The starting design was an 88-residue helical minibinder directed at a bacterial CoA-binding protein.

Target sequence: MNPTEYGLIAVVGVSDNASKYGYKIFRDLLKAGYPVKGVNPKGGFVLGNRLYPSLDEIEKRPDLVITVIPPDATVAVIEQCNKLGIKTVWMQPGSESPAALKKAKLYGIKTVTACFMVQKGVW

Starting design: MFKKAEKKLDILLEFLEEMFKEKGDEEEFKKFYKKYKKKLSELEDDEEVKQLISSIWFIIRKAYDDGKDKEKAKKILKKYLKRLKKVQ

Structure prediction before any mutation:
Amino acid sequence: MNPTEYGLIAVVGVSDNASKYGYKIFRDLLKAGYPVKGVNPKGGFVLGNRLYPSLDEIEKRPDLVITVIPPDATVAVIEQCNKLGIKTVWMQPGSESPAALKKAKLYGIKTVTACFMVQKGVW
Amino acid sequence: MFKKAEKKLDILLEFLEEMFKEKGDEEEFKKFYKKYKKKLSELEDDEEVKQLISSIWFIIRKAYDDGKDKEKAKKILKKYLKRLKKVQ
């Protein structure tokens, strides 16, 4: 496993609630050595890492965005990715929506609907 | 011609049944996961099928962790299993 293979990863939907999958994914990407930042509109801290209120507040532009959010919120993330020039969005199962997929296609953003952690062997 | 697809579906249905049969902890979940991942890796490595399998796996794990809501898991799984049959 090469933890830098995907560049800087941003996880949208990170929570300080350890029972939530946004927390578990963020924790386990950190543990595996991936360069990863967490995004939550409320900010905060998880595992000693600052959570950014939005993608554009992350100093270095993410190369990959992973969404772990309700499908209703994913369209706004796709719009932000387009504005920032982010070309790949990985939607954890349950965060995809027809509207988000359609908009990503219009913007030329590559999407994957799959579990990143399982498919890449982190889990 | 479609024997691999039927095998994959059978393996995934078996995994679902075993997962919801037990009141296991994370170690039992890991044991079942490794067992079924090995069975599936012997059959197919098509990228779209891998993505669907990882999605099904995540949904089952999440339903198990979220208080074992079998009905919610079955609804979501039905959707992904239809896509798996379509890919084959």

All structures and effects described here were computed, not measured. The binder lay with its third helix across the target. At the center, binder Ser54 hydrogen-bonded to the backbone of target Cys115, and binder Phe58 sat among target Tyr21, Pro93, Cys115 and Trp123. Binder Glu47 and Asp65 made polar contacts at either end. Each variant was made from the best design so far, the incumbent, and compared with it.

## Variant 1: positions 58 and 69

Binder Phe58, in the central cluster, was changed to Tyr, and Asp69, a loop residue with no steady target contact, to Thr. The pair was predicted to tighten binding, and both edits were kept. Tyr58 added target Gln92 to its contacts, though Trp123 dropped out in this model, and binder Tyr80 settled against target Pro93. Thr69 made no lasting contact. The new hydroxyl may suit the polar glutamine, but its effect was not isolated.

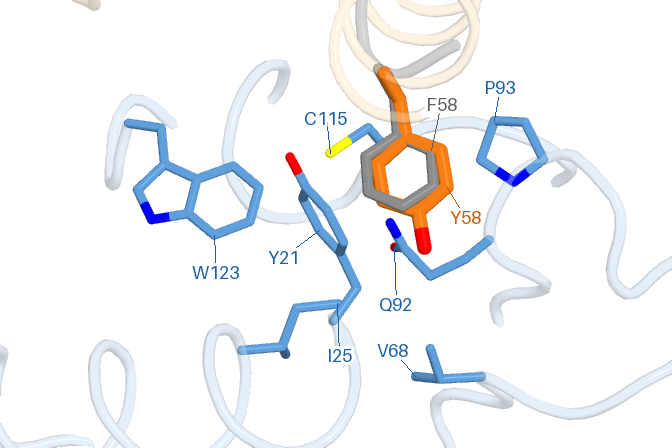
Phe58 to Tyr near target Tyr21, Gln92, Pro93 and Cys115, with the old side chain gray, the new one orange and target residues blue. Here and below, any dashes link polar atoms that lie close in one sampled model; the text follows the consensus of the predictions, so the two can differ.

## Variant 2: positions 55 and 62

Binder Ser55, against target Pro93, became Gln, and Lys62, against target Tyr21, became Phe. Predicted binding was far weaker than the incumbent's. No reliable pose emerged, so crowding by the bulkier side chains is only a possibility.

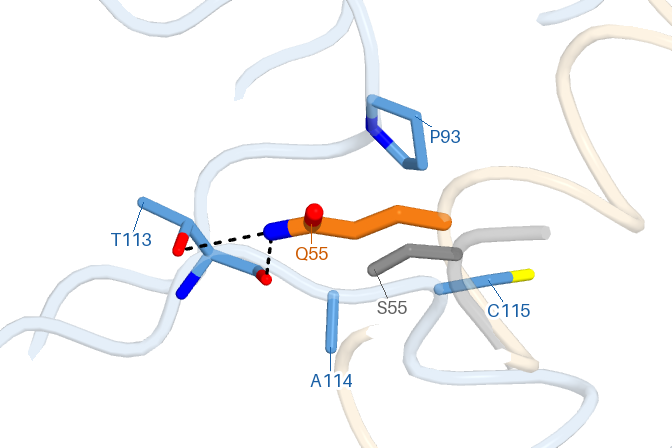
Ser55 to Gln near target Pro93 and Ala114.

## Variant 3: positions 54 and 65

Binder Ser54, bonded to the backbone of target Cys115, became Tyr. Asp65, which hydrogen-bonded to target Tyr21 and formed a salt bridge with target Lys24, became Trp. This variant was modelled as a much weaker binder, and it could not be placed with confidence. Large rings probably could not reproduce the short polar links.

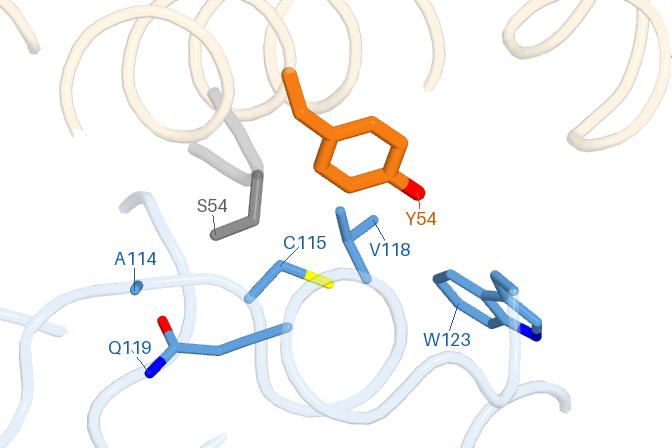
Ser54 to Tyr near target Cys115, Val118 and Gln119.

## Variant 4: positions 29 and 51

Binder Phe29, without a steady target contact, became Gln, and Gln51, resting on target Val112 and Ala114, became Asn. The binder bearing these edits was expected to stick better, and it became the incumbent. Asn51 gave up Val112, kept Ala114 and hydrogen-bonded to target Gln119, while Gln29 remained uninvolved. The shorter side chain may have positioned its amide more favorably.

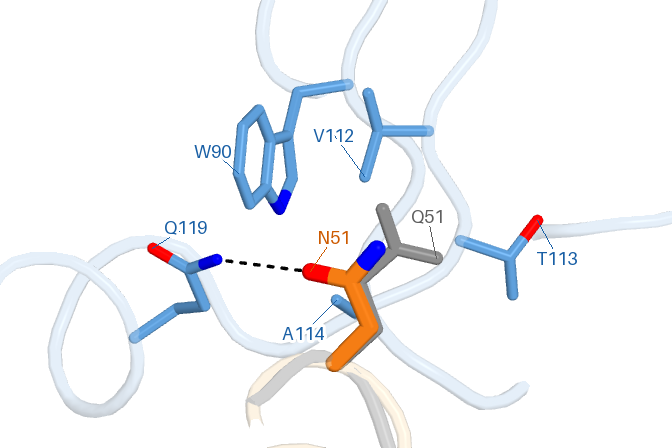
Gln51 to Asn near target Val112, Ala114 and Gln119.

## Variant 5: positions 47 and 62

Binder Glu47, hydrogen-bonded to target Gln119, became Ile, and Lys62, on target Tyr21, became Glu. The prediction was looser binding. Ile47, which has no polar side-chain group, only grazed Gln119, while Glu62 still lay on Tyr21. The lost hydrogen bond or the reversed charge could have been responsible.

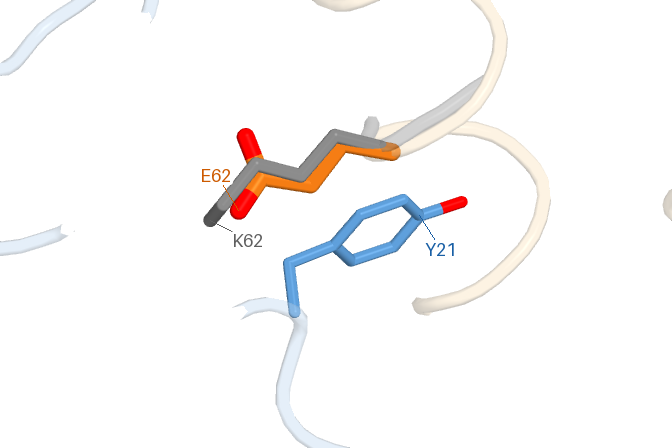
Lys62 to Glu beside target Tyr21.

## Variant 6: positions 47 and 55

Binder Glu47, the partner of target Gln119, became Tyr, and Ser55, on target Pro93, became Leu. Computed binding was far weaker, with no dependable pose. Together with variant 2, this suggested little spare room at position 55.

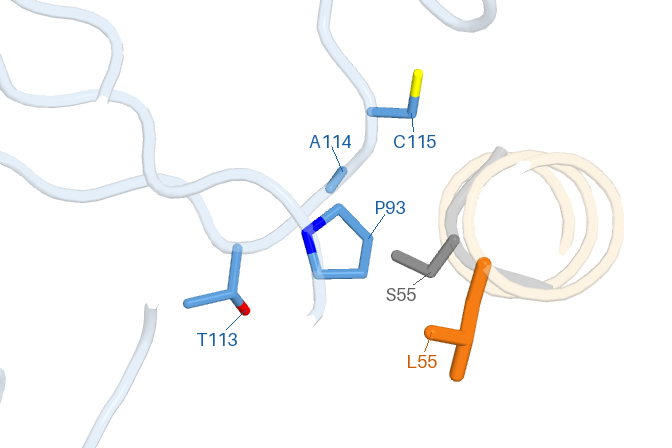
Ser55 to Leu near target Pro93 and Cys115.

## Variant 7: positions 57 and 58

Binder Trp57, on target Val118, became Leu, and Tyr58, which in the incumbent touched both target Gln92 and Trp123, reverted to Phe. The result was a much weaker predicted binder. Leu57 lost steady contact, Phe58 no longer reached Gln92, and binder Tyr80 left target Pro93. Both smaller side chains apparently covered less of the target.

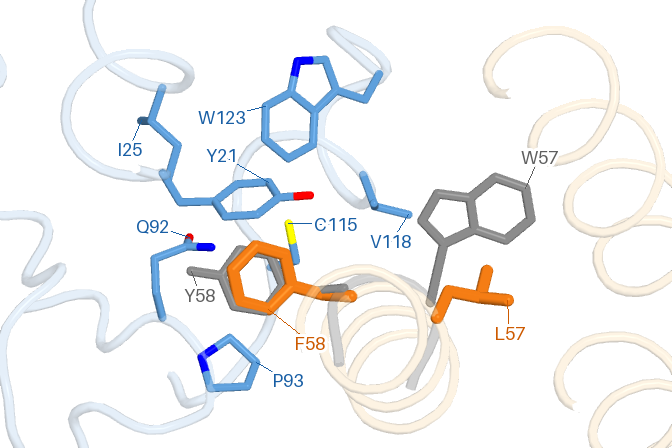
Tyr58 to Phe and Trp57 to Leu near target Gln92, Pro93 and Val118.

## Variant 8: positions 47 and 83

Binder Glu47, bonded to target Gln119, became Asp, and Arg83, salt-bridged to target Glu96, became Gln. This binder was expected to stick less well than the incumbent. Neither new residue held a contact, presumably because Asp was too short and Gln lacked both reach and charge. Binder Lys79 and Tyr80 picked up Glu96, apparently without making up the loss.

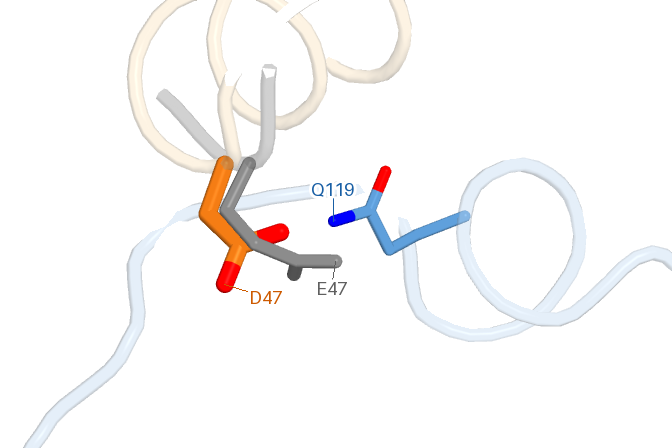
Glu47 to Asp near target Gln119.

## Variant 9: positions 54 and 65

Binder Ser54, bonded to target Cys115, became Arg, and Asp65, paired with target Tyr21 and Lys24, became Val. Binding was predicted to be far looser. Arg54 merely brushed target Val118, and Val65 rested on Tyr21 without a hydrogen bond or salt bridge. As in variant 3, the likely cost was the removal of two polar anchors.

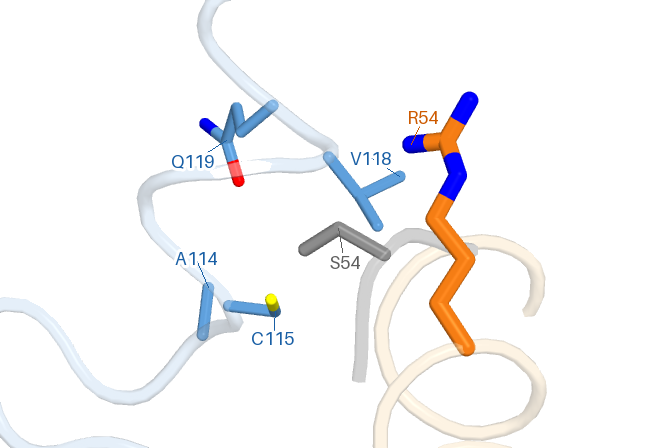
Ser54 to Arg near target Cys115 and Val118.

## Variant 10: positions 28 and 30

Binder Glu28 became Lys and Lys30 became His; neither original residue in the second helix had steadily touched the target. Modelled binding was stronger, and both edits were carried forward. His30 hydrogen-bonded to the backbone of target Trp123, replacing a bond from binder Lys37, while Lys28 made no steady contact. Binder Tyr33 met target Val118, binder Arg61 met Trp123, and target Gln119 traded its bond with binder Glu47 for a backbone hydrogen bond with binder Lys50. The gain may reflect this broader resettling.

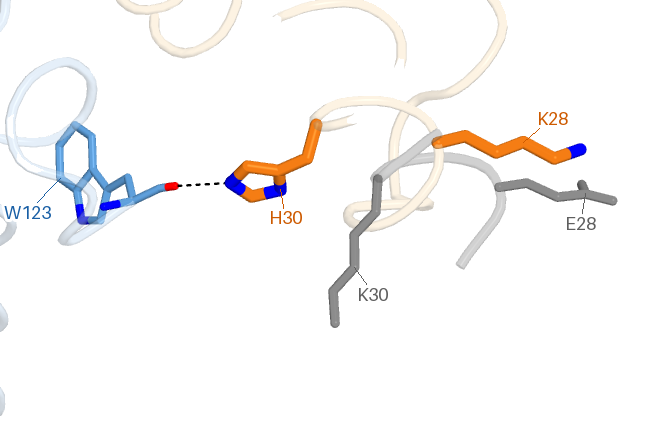
Lys30 to His and Glu28 to Lys with target Trp123, the old binder laid onto the new pose.

## Variant 11: positions 58 and 61

Binder Tyr58, in the central cluster, became Trp. Arg61, which lay on target Trp123 and made a backbone hydrogen bond with target Tyr21, became Asn. The variant was predicted to be a far weaker binder. Trp58 actually reached more of the target, adding Ile25, Val68 and a hydrogen bond to the Pro93 backbone, but Asn61 scarcely touched Tyr21 and left Trp123. Losing the arginine may have outweighed those additions, or the larger ring may have fitted poorly.

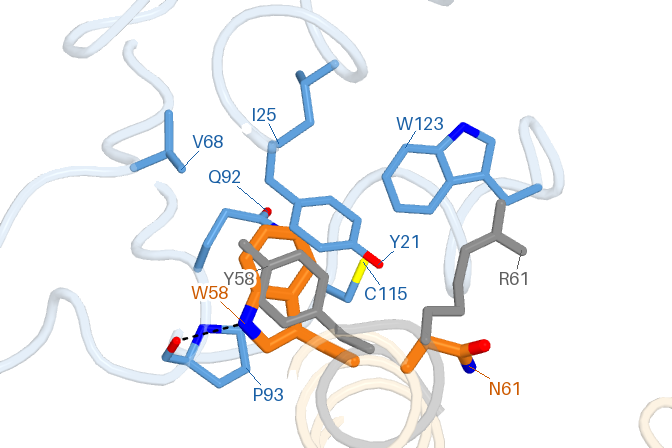
Tyr58 to Trp and Arg61 to Asn near target Tyr21, Ile25, Val68, Pro93 and Trp123.

## Variant 12: positions 51 and 61

Binder Asn51, bonded to target Gln119, became Glu, and Arg61, spanning target Tyr21 and Trp123, became Leu. This binder was expected to hold on far less well. Glu51 lay on target Val112 and Ala114 without the hydrogen bond, and Leu61 only skimmed Tyr21. A shorter hydrophobic chain seemed unable to replace the arginine.

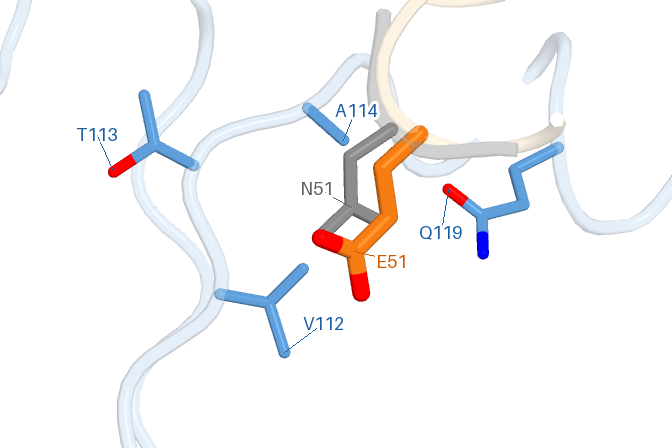
Asn51 to Glu near target Val112, Ala114 and Gln119.

## Variant 13: positions 61 and 87

Binder Arg61, against target Tyr21 and Trp123, became Ala, and Val87, on target Pro98 and Leu101, became Ile. Predicted binding was much looser. Ala61 hardly met Tyr21, and Ile87, despite its extra carbon, kept only a faint contact with Leu101. All three replacements of Arg61 had lost Trp123, suggesting that its long side chain mattered.

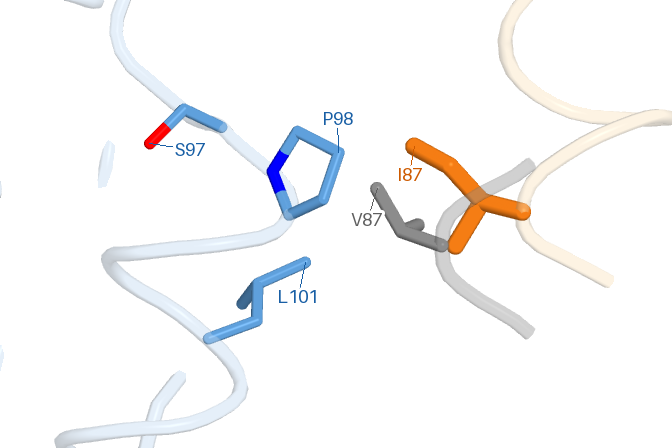
Val87 to Ile near target Pro98 and Leu101.

## Variant 14: positions 51 and 57

Binder Asn51, touching target Ala114 and Gln119, became His, and Trp57, on target Val118, became Ile. Computed binding was weaker than the incumbent's. His51 preserved the hydrogen bond to Gln119 and Ile57 still touched Val118, so these contacts did not explain the result. Elsewhere, binder Lys50 left Gln119 and binder Tyr80 left target Pro93.

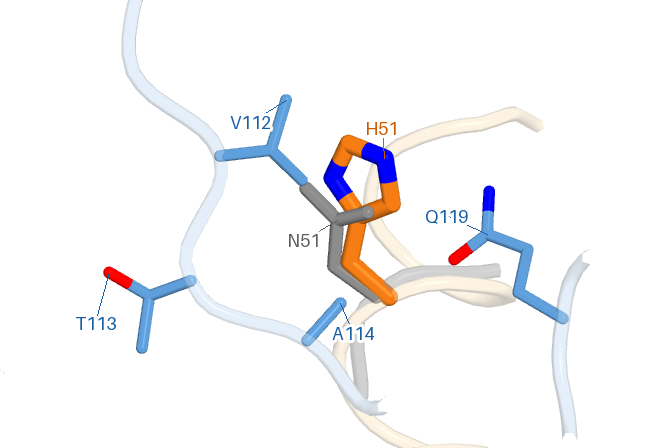
Asn51 to His near target Val112, Ala114 and Gln119.

## Variant 15: positions 54 and 80

Binder Ser54, bonded to target Cys115, became Val, and Tyr80, covering target Pro93, Glu96 and Thr113, became Asn. The variant was a far weaker binder by prediction, and its pose was uncertain. Valine lacks serine's hydroxyl and asparagine lacks tyrosine's broad face; either could have mattered.

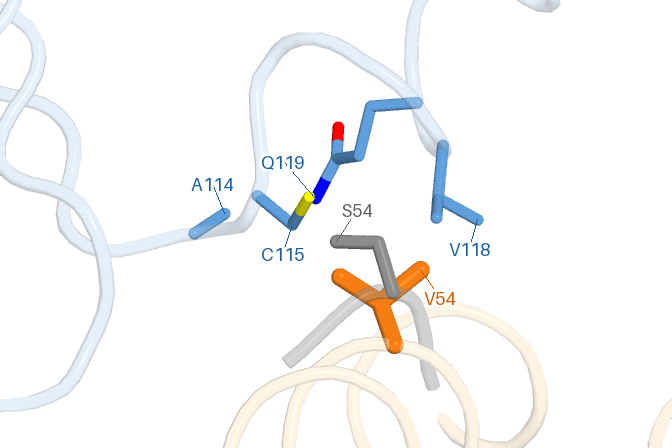
Ser54 to Val near target Cys115, Val118 and Gln119.

## Variant 16: positions 51 and 65

Binder Asn51, bonded to target Gln119, became Thr, and Asp65, linked to target Tyr21 and Lys24, became Ile. This binder was expected to stick far less well and found no convincing placement. Every uncharged replacement of Asp65 had accompanied a large loss, consistent with a need for its carboxylate.

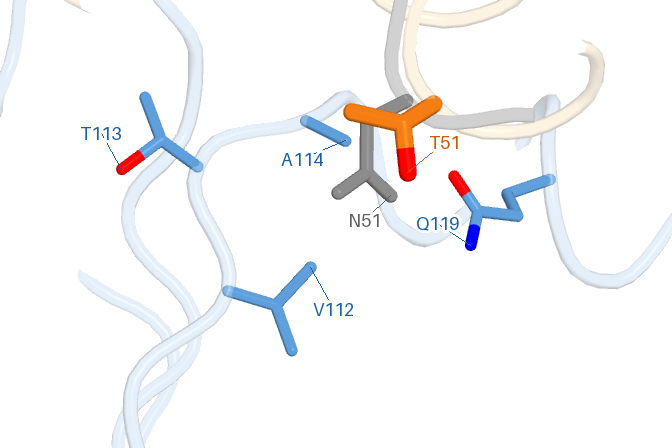
Asn51 to Thr near target Ala114 and Gln119.

## Variant 17: positions 47 and 62

Binder Glu47, by now without a steady contact, became Arg, and Lys62, on target Tyr21, became Pro. Binding was modelled as far looser, with no trustworthy pose. Proline lacks the backbone hydrogen that a helix relies on and may have distorted the main binding helix.

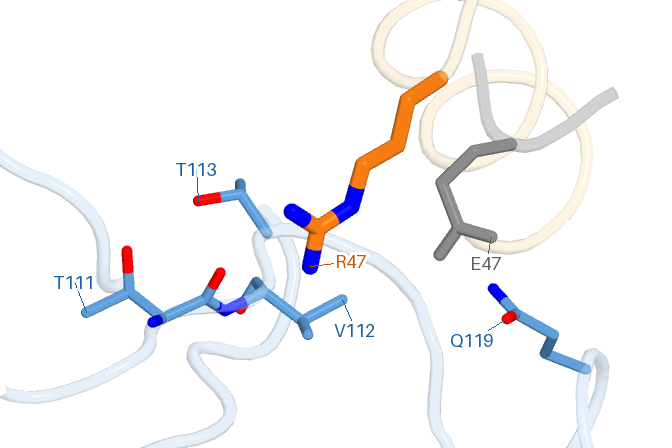
Glu47 to Arg near target Val112 and Gln119, the variant laid onto the earlier design's pose.

## Variant 18: positions 33 and 58

Binder Tyr33, on target Val118, became Phe, and Tyr58, in the central cluster, became Asn. Predicted binding was much weaker, and the pose was unresolved. Asparagine probably left the central site underfilled, although the lost hydroxyl at position 33 may have contributed.

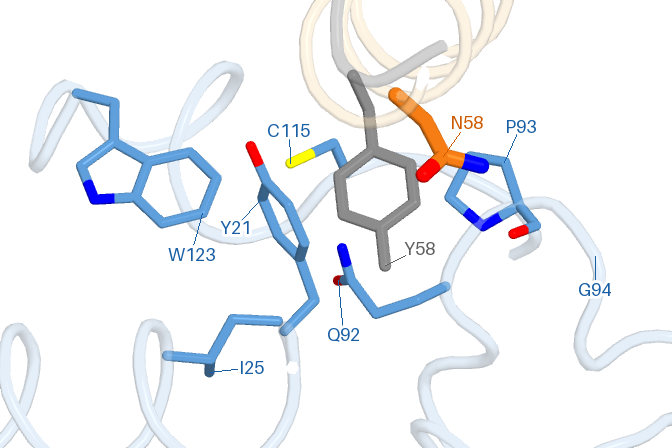
Tyr58 to Asn near target Tyr21, Gln92, Pro93 and Trp123, the variant laid onto the earlier design's pose.

## The resulting design

Variant 10 was the best overall, with a confidently modelled interface and far stronger predicted binding than the start. It carried Glu28 to Lys, Phe29 to Gln, Lys30 to His, Gln51 to Asn, Phe58 to Tyr and Asp69 to Thr.

Final design: MFKKAEKKLDILLEFLEEMFKEKGDEEKQHKFYKKYKKKLSELEDDEEVKNLISSIWYIIRKAYDDGKTKEKAKKILKKYLKRLKKVQ

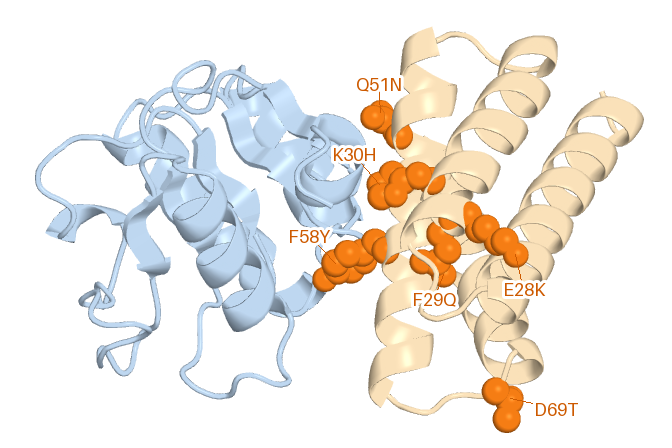
The final complex, with the target pale blue, the binder pale orange and side chains that differ from the start as orange spheres.

Because edits came in pairs, preferences at single positions remained inferences. At the center, the predictions favored binder Tyr58 among target Tyr21, Gln92, Pro93, Cys115 and Trp123, with small serines at 54 and 55 facing target Cys115 and Pro93. Around these they favored binder Asn51 for target Gln119, Trp57 for target Val118, a long Arg61 for target Trp123, Lys62 for target Tyr21 and an acidic Asp65 for target Tyr21 and Lys24. At the edges, binder His30 bonded to the backbone of target Trp123, while binder Tyr80, Arg83 and Val87 covered the target from Pro93 to Leu101.

The predictions weighed against enlarging binder residues 54 or 55, shrinking 57, 58 or 61, removing the charge at 65, and placing proline in the third helix.